Mutating a nanobody against a Borreliaceae DUF1893 protein

The surface this nanobody covers on its target, a DUF1893 domain-containing protein from Borreliaceae, is a stretch of beta strands flanked by the N-terminal loop and a helix bearing aromatic side chains. All the structures and binding outcomes here are computed, with nothing measured at the bench.

Target sequence: MISGLNPTLRLFKDHKILYSNMERGLKPLLEVDNFINKYIQNKEGLEIYDKVVGKAAAVIIYNIGLQNVQAGVVSQPAKDFLESRGIKVAYKKLVEKINDRAESLIESLENPEEVYKYMIKRGIIVNNL

Starting nanobody: EVQLVESGGGVVQPGGSLRLSCAASGFTISDATMYWYRQAAGIERELIASIHSVGFTKYVDSVKGRFTISRDNSENTMYLQMNSLRAEDTGLYYCAALILTSPSPFGPDFKGYWGQGTLVTVSS

In silico complex, binder last:
Amino acid sequence: MISGLNPTLRLFKDHKILYSNMERGLKPLLEVDNFINKYIQNKEGLEIYDKVVGKAAAVIIYNIGLQNVQAGVVSQPAKDFLESRGIKVAYKKLVEKINDRAESLIESLENPEEVYKYMIKRGIIVNNL
Amino acid sequence: EVQLVESGGGVVQPGGSLRLSCAASGFTISDATMYWYRQAAGIERELIASIHSVGFTKYVDSVKGRFTISRDNSENTMYLQMNSLRAEDTGLYYCAALILTSPSPFGPDFKGYWGQGTLVTVSS
């Protein structure tokens, strides 16, 4: 029914879809952070859906300051990280591990700032702070 | 009932311009993400532009600077202004909408809708 309308990332509030992105990987999360900073004046009630949430995605979501996360698939390390920071996670499927380019090393890191530094160092994301 | 009706397609020479319209009914377009897709013969539909509820827009590189997506919320209508048209822009142009229907404890419920398409032909 909707083969071309399945965004990997969706930001929504009050029955409105505020932002969506079709691209895979972590770039949509960085873009939505910029979008929120530019267009959203109050983060309360914001929810994010991401098709696949590994620990890299979870750390970015935490740094954005969102409190409600919905996932198609979430990894155990991502779920544990988010819940330990008081972020609610709903999901369709929980897996032990995401097979992602950088996830193996990132899953072992405890400190969100170390995860962010690693992603910048490897060119997975760019430093926009 | 949700409906999307495209109009404004036609035949135009290279370098010319066209303006497509997408009239929406059954929902408020400012509550949805609205999209333009195009499909050339034998190829999968390609997302070319989107406009989000707060007016944020995105374009694929091949149309950036030539196409402008916009909307008129009072008319519940989205537009695509296409300038500097090229032969490779020929195709069937679709508007589409993604609408949040109902949240649930385990995930949102989203529905996507498509128009029937309007044909754009760029030829001499």

Numbering runs sequentially along each chain, without an antibody scheme. Initially, CDR1 and CDR2 meet the target strand from Lys16 to Ser20, CDR2 also covers the target's helical Phe35 and Tyr39, and CDR3 lies over its Phe12 and Ile17. Each candidate is made from the baseline, meaning the best design so far.

Applied to the starting nanobody, His52Tyr+Gly112Tyr is predicted to disfavor binding. His52 in CDR2 rests against target Leu18 and Tyr19 and hydrogen bonds to the Ser20 backbone, while Gly112 in CDR3 only grazes target Leu5. Both mutations add bulk, so crowding is plausible, but the candidate cannot be placed reliably on the target. Neither is kept.

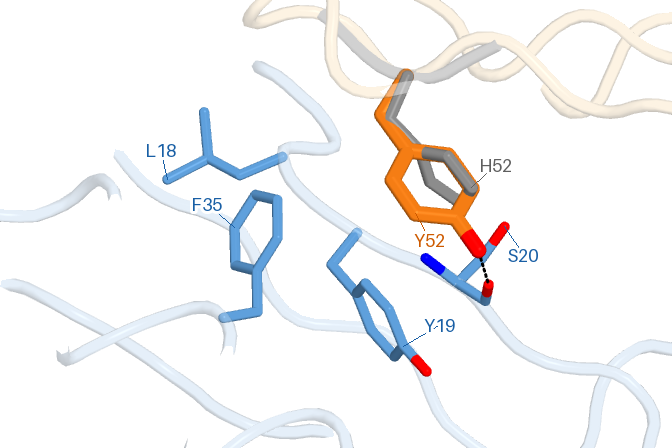
His52Tyr, with the old side chain in gray, the new one in orange and target Leu18, Tyr19, Ser20 and Phe35 in blue. In every panel, a dashed line is a polar contact in that particular model; the description keeps to bonds found in a majority of the models.

Tyr35Leu+Ser53Ile, compared with the baseline, is predicted to reduce affinity. Tyr35 in CDR1 touches target Leu5 and Met22 and hydrogen bonds to Ser20, and Ser53 in CDR2 bonds to the target's Ile17 backbone. Losing their hydroxyls may be the cost, though there is no trustworthy complex to inspect. The baseline stands.

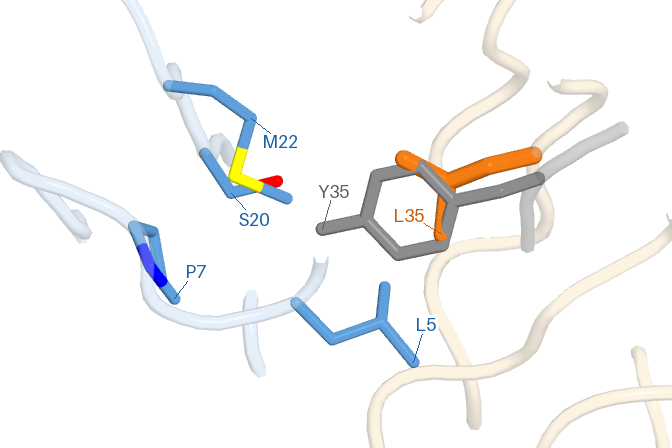
Tyr35Leu beside target Leu5, Pro7, Ser20 and Met22.

According to the prediction, Lys58Tyr makes the binder worse at holding the target, so it is dropped. This CDR2 lysine forms a salt bridge with target Glu31, which a neutral ring cannot reproduce. That is a possible explanation, although the candidate's binding geometry is uncertain.

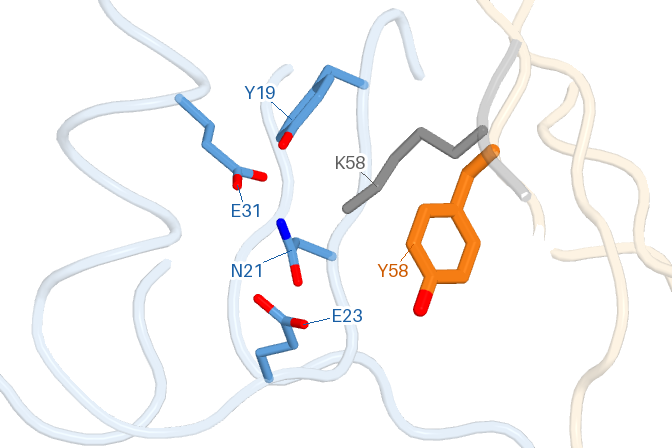
Lys58Tyr near target Tyr19, Asn21, Glu23 and Glu31.

Once His52Val+Lys58His is made, the binder is expected to grip more loosely than the baseline does. Valine has no polar side chain to offer target Ser20, and histidine, shorter than lysine and mostly uncharged, is probably a poorer partner for target Glu31. No dependable complex emerges, and both original CDR2 residues stay.

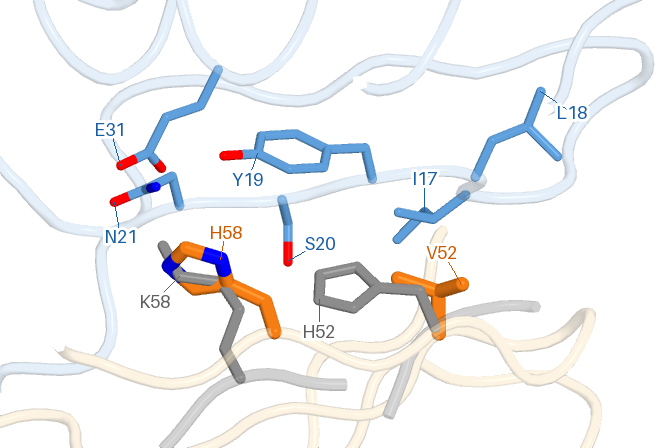
His52Val+Lys58His with target Ile17 through Asn21 and Glu31.

Phe56Tyr+Pro108Tyr favors binding in the model and becomes the baseline. In CDR2, Tyr56 keeps the phenylalanine's contacts with target Tyr19, Phe35 and Tyr39. In CDR3, proline sits against target Phe12 and Gln70, whereas Tyr108 retains Phe12, reaches His15 and Glu47, and hydrogen bonds to Gln70 through its own backbone. That wider reach could explain the gain, but neither mutation is tested alone.

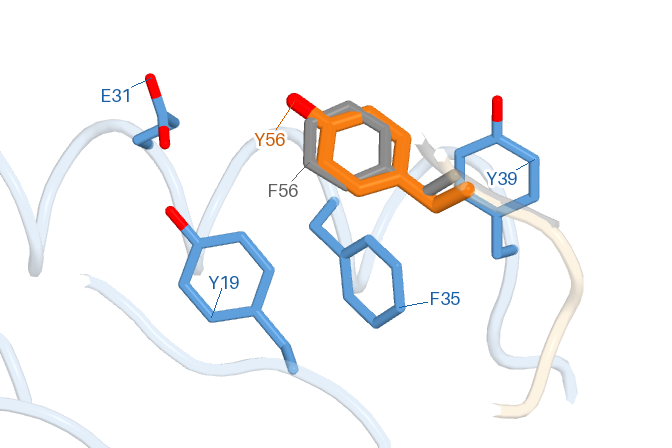
Phe56Tyr among target Tyr19, Glu31, Phe35 and Tyr39.

Ala32Ile+Ser53Val is predicted to lower affinity relative to this baseline and is discarded. CDR1 residue 32 hardly reaches target Ile17 in either form, and Val53 touches target Leu18 as serine does. Elsewhere, binder Asp31 and Tyr108 lose backbone hydrogen bonds to target Ile17 and Gln70, despite gains such as an Asp31 salt bridge to target Lys16. The branched side chains may shift how the loops sit.

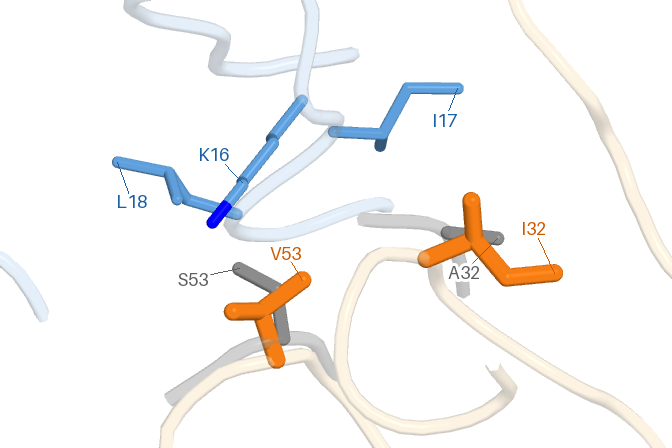
Ala32Ile+Ser53Val alongside target Lys16, Ile17 and Leu18.

By the prediction, Asp31Glu+Phe106Ser leaves the binder less able to hold the target. Glu31 in CDR1 still touches target Lys16 but lacks the backbone hydrogen bond to Ile17, perhaps because the longer side chain displaces the loop. CDR3 residue 106 only skims target Gln70, Ala90 and Tyr91 before and after. Neither mutation carries forward.

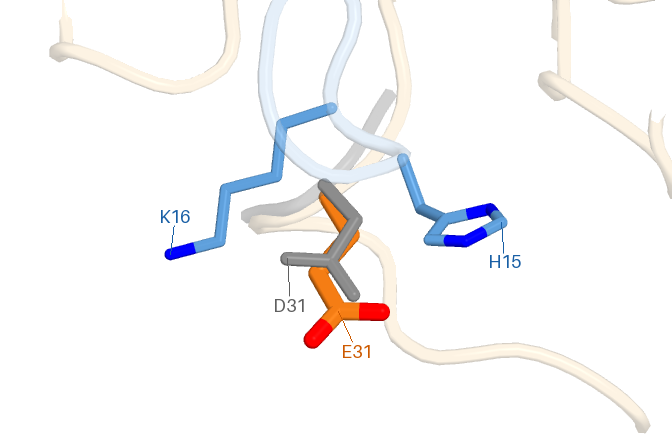
Asp31Glu next to target His15 and Lys16.

With Leu98Phe, the modelled grip is about as tight as the baseline's. The CDR3 ring keeps leucine's contacts with target Leu5, Pro7 and Ile17 and adds Arg10. There seems to be room for a larger hydrophobic residue but no reward for it, so leucine stays.

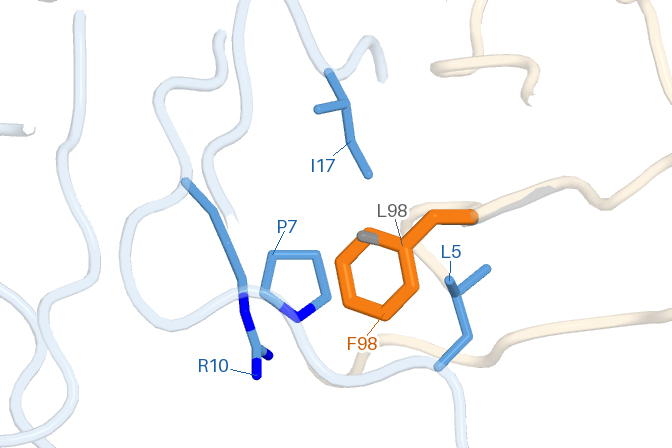
Leu98Phe with target Leu5, Pro7, Arg10 and Ile17.

Applied to the baseline, Tyr108His strongly disfavors predicted binding and is rejected. Tyrosine here lies against target Phe12, His15 and Glu47, while with histidine the nanobody has no convincing placement. Since this mutation comes alone, it shows that the position matters, probably because a smaller, more polar ring covers the patch poorly.

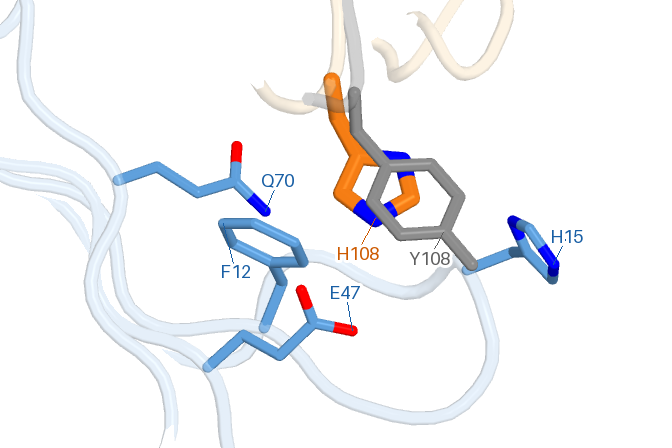
Tyr108His near target Phe12, His15, Glu47 and Gln70.

Tyr56Asn+Leu98Phe is computed to reduce affinity, leaving the baseline unchanged. Asn56 still meets target Phe35 and Tyr39 but loses Tyr19, while Phe98 again adds target Arg10. Because Leu98Phe alone is neutral on the same baseline, the likely cause is removing the ring at 56 from an aromatic cluster.

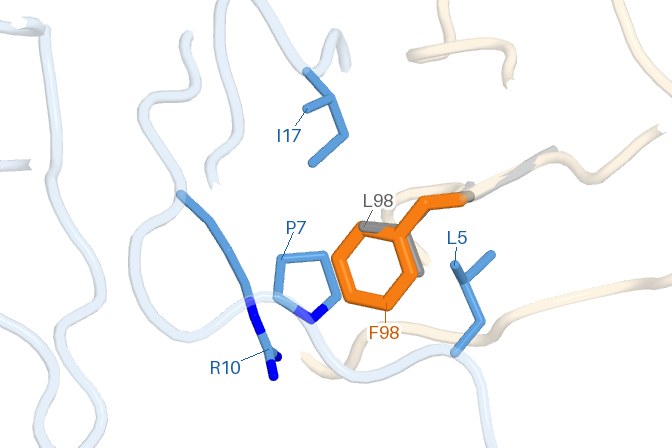
Leu98Phe in this candidate, beside target Leu5, Pro7, Arg10 and Ile17.

According to the prediction, Val54Ile+Ile99Arg makes the binder better at holding the target, and both mutations join the baseline. Ile54 in CDR2 meets target Phe35 and Tyr39 as valine does, possibly filling the space more fully. CDR3 residue 99 remains at the fringe of target Ile17. Framework Tyr37 and Glu44 gain hydrogen bonds to the target's N-terminal loop, while binder Asp31 loses its backbone bond and Lys58 its salt bridge. These mixed changes do not identify a cause.

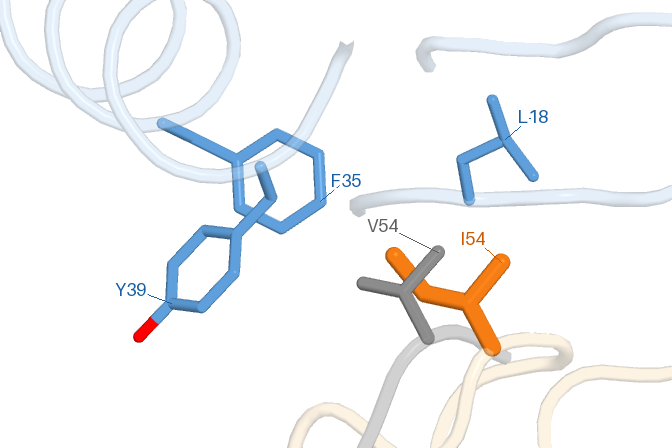
Val54Ile by target Leu18, Phe35 and Tyr39.

Once His52Leu+Lys58Leu is made, the binder is expected to grip far more loosely, and the pair is dropped. In the current baseline both CDR2 residues hydrogen bond to the backbone of target Ser20, and His52 also bonds to its side chain. Leucine side chains can do neither, which may be why no reliable complex is found.

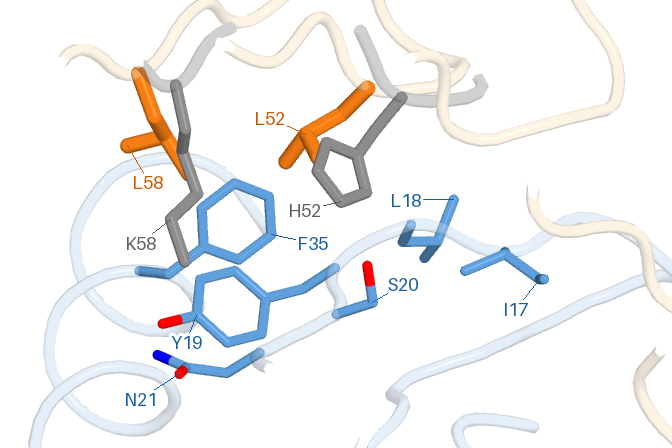
His52Leu+Lys58Leu with target Ile17 through Asn21 and Phe35.

Thr33Val favors binding in the calculation and enters the baseline. Threonine in CDR1 only brushes target Ile17 and Ser20, whereas valine settles against Ile17. Replacing a hydroxyl with a methyl preserves the shape and plausibly suits that hydrophobic neighbor. Binder Asp31 also regains its backbone bond to target Ile17, although framework contacts with target Ser3 disappear.

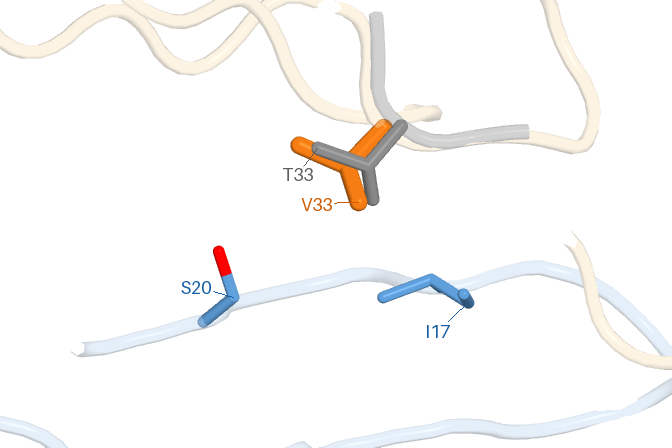
Thr33Val beside target Ile17 and Ser20.

Phe106Met, compared with the baseline, is predicted to preserve affinity. The CDR3 phenylalanine now rests on target Tyr91 and Lys92, and methionine keeps only Tyr91. A flexible hydrophobic side chain appears adequate here, but without an improvement Phe106 remains.

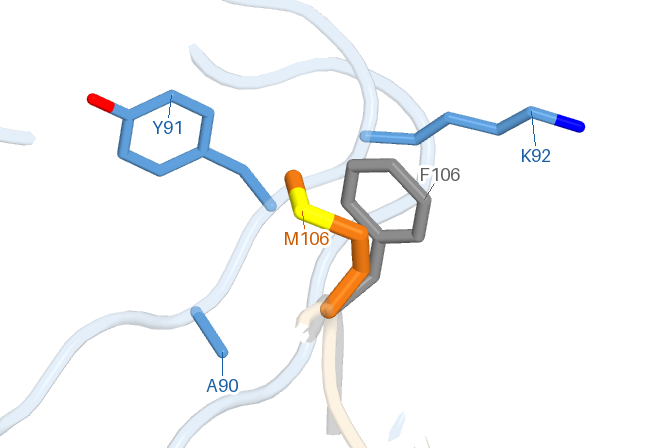
Phe106Met near target Ala90, Tyr91 and Lys92.

In the model, Tyr35Phe+Tyr56Ile makes the binder worse at holding the target. Binder residue 35 keeps target Leu5 and Met22 but gives up its hydrogen bond to Ser20. Ile56, like asparagine earlier, misses target Tyr19. Either loss could be responsible, and both tyrosines are retained.

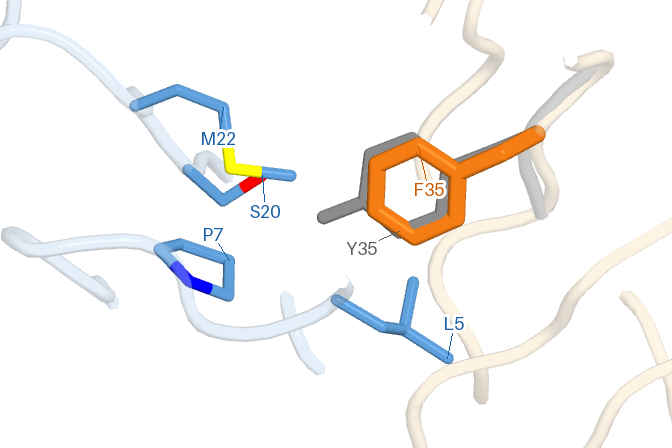
Tyr35Phe with target Leu5, Pro7, Ser20 and Met22.

With Asp31Gly+Tyr35Asp, the predicted grip is looser than the baseline's, so neither CDR1 mutation is adopted. Gly31 preserves the backbone bond to target Ile17 but cannot form the salt bridge with Lys16. Asp35 scarcely reaches target Leu5 and loses Met22 and Ser20, so a short, charged residue seems ill suited to this largely hydrophobic spot. The two effects cannot be separated.

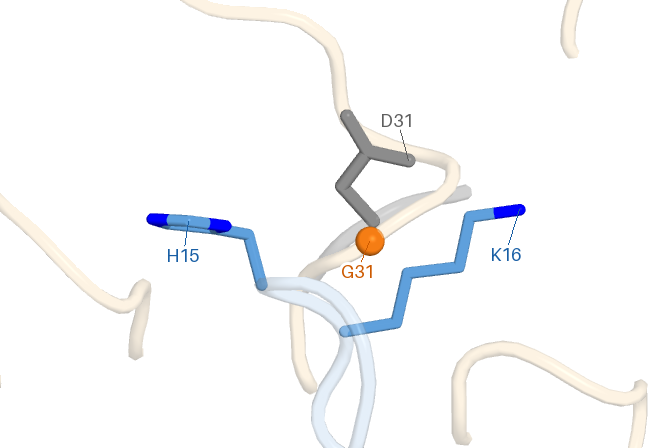
Asp31Gly next to target His15 and Lys16.

The best design overall carries Thr33Val+Val54Ile+Phe56Tyr+Ile99Arg+Pro108Tyr. It is predicted to bind far better than the starting nanobody, with a confidently modelled interface.

Final sequence: EVQLVESGGGVVQPGGSLRLSCAASGFTISDAVMYWYRQAAGIERELIASIHSIGYTKYVDSVKGRFTISRDNSENTMYLQMNSLRAEDTGLYYCAALRLTSPSPFGYDFKGYWGQGTLVTVSS

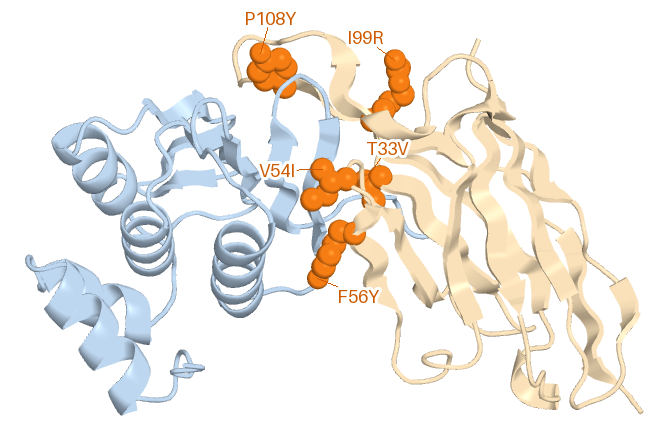
The whole final complex, with the target in pale blue, the binder in pale orange and side chains that differ from the start as orange spheres.

What the predictions favor against this target is polar pairing along its Lys16 to Ser20 strand, with hydrophobic packing around it. On the binder, that means Tyr35, His52 and Lys58 hydrogen bonding to target Ser20, Asp31 and Ser53 bonding to the target's Ile17 backbone, and Asp31 pairing with target Lys16. A small nonpolar valine at binder position 33 joins Leu98 and Phe110 around the side chain of target Ile17.

On the flanks, the models favor a large aromatic residue at binder position 108, over target Phe12 and His15, and an aromatic ring at 56 that reaches target Tyr19 as well as Phe35 and Tyr39. Binder Ile54 and Arg99 are supported only as a pair, while positions 98 and 106 each tolerate the alternative hydrophobic residue tried. The changes to avoid are histidine at 108, tyrosine at 58, nonaromatic residues at 56, and replacing the hydrogen bonding side chains at 35, 52, 53 and 58 with hydrophobic ones, bearing in mind that much of this evidence comes from paired mutations.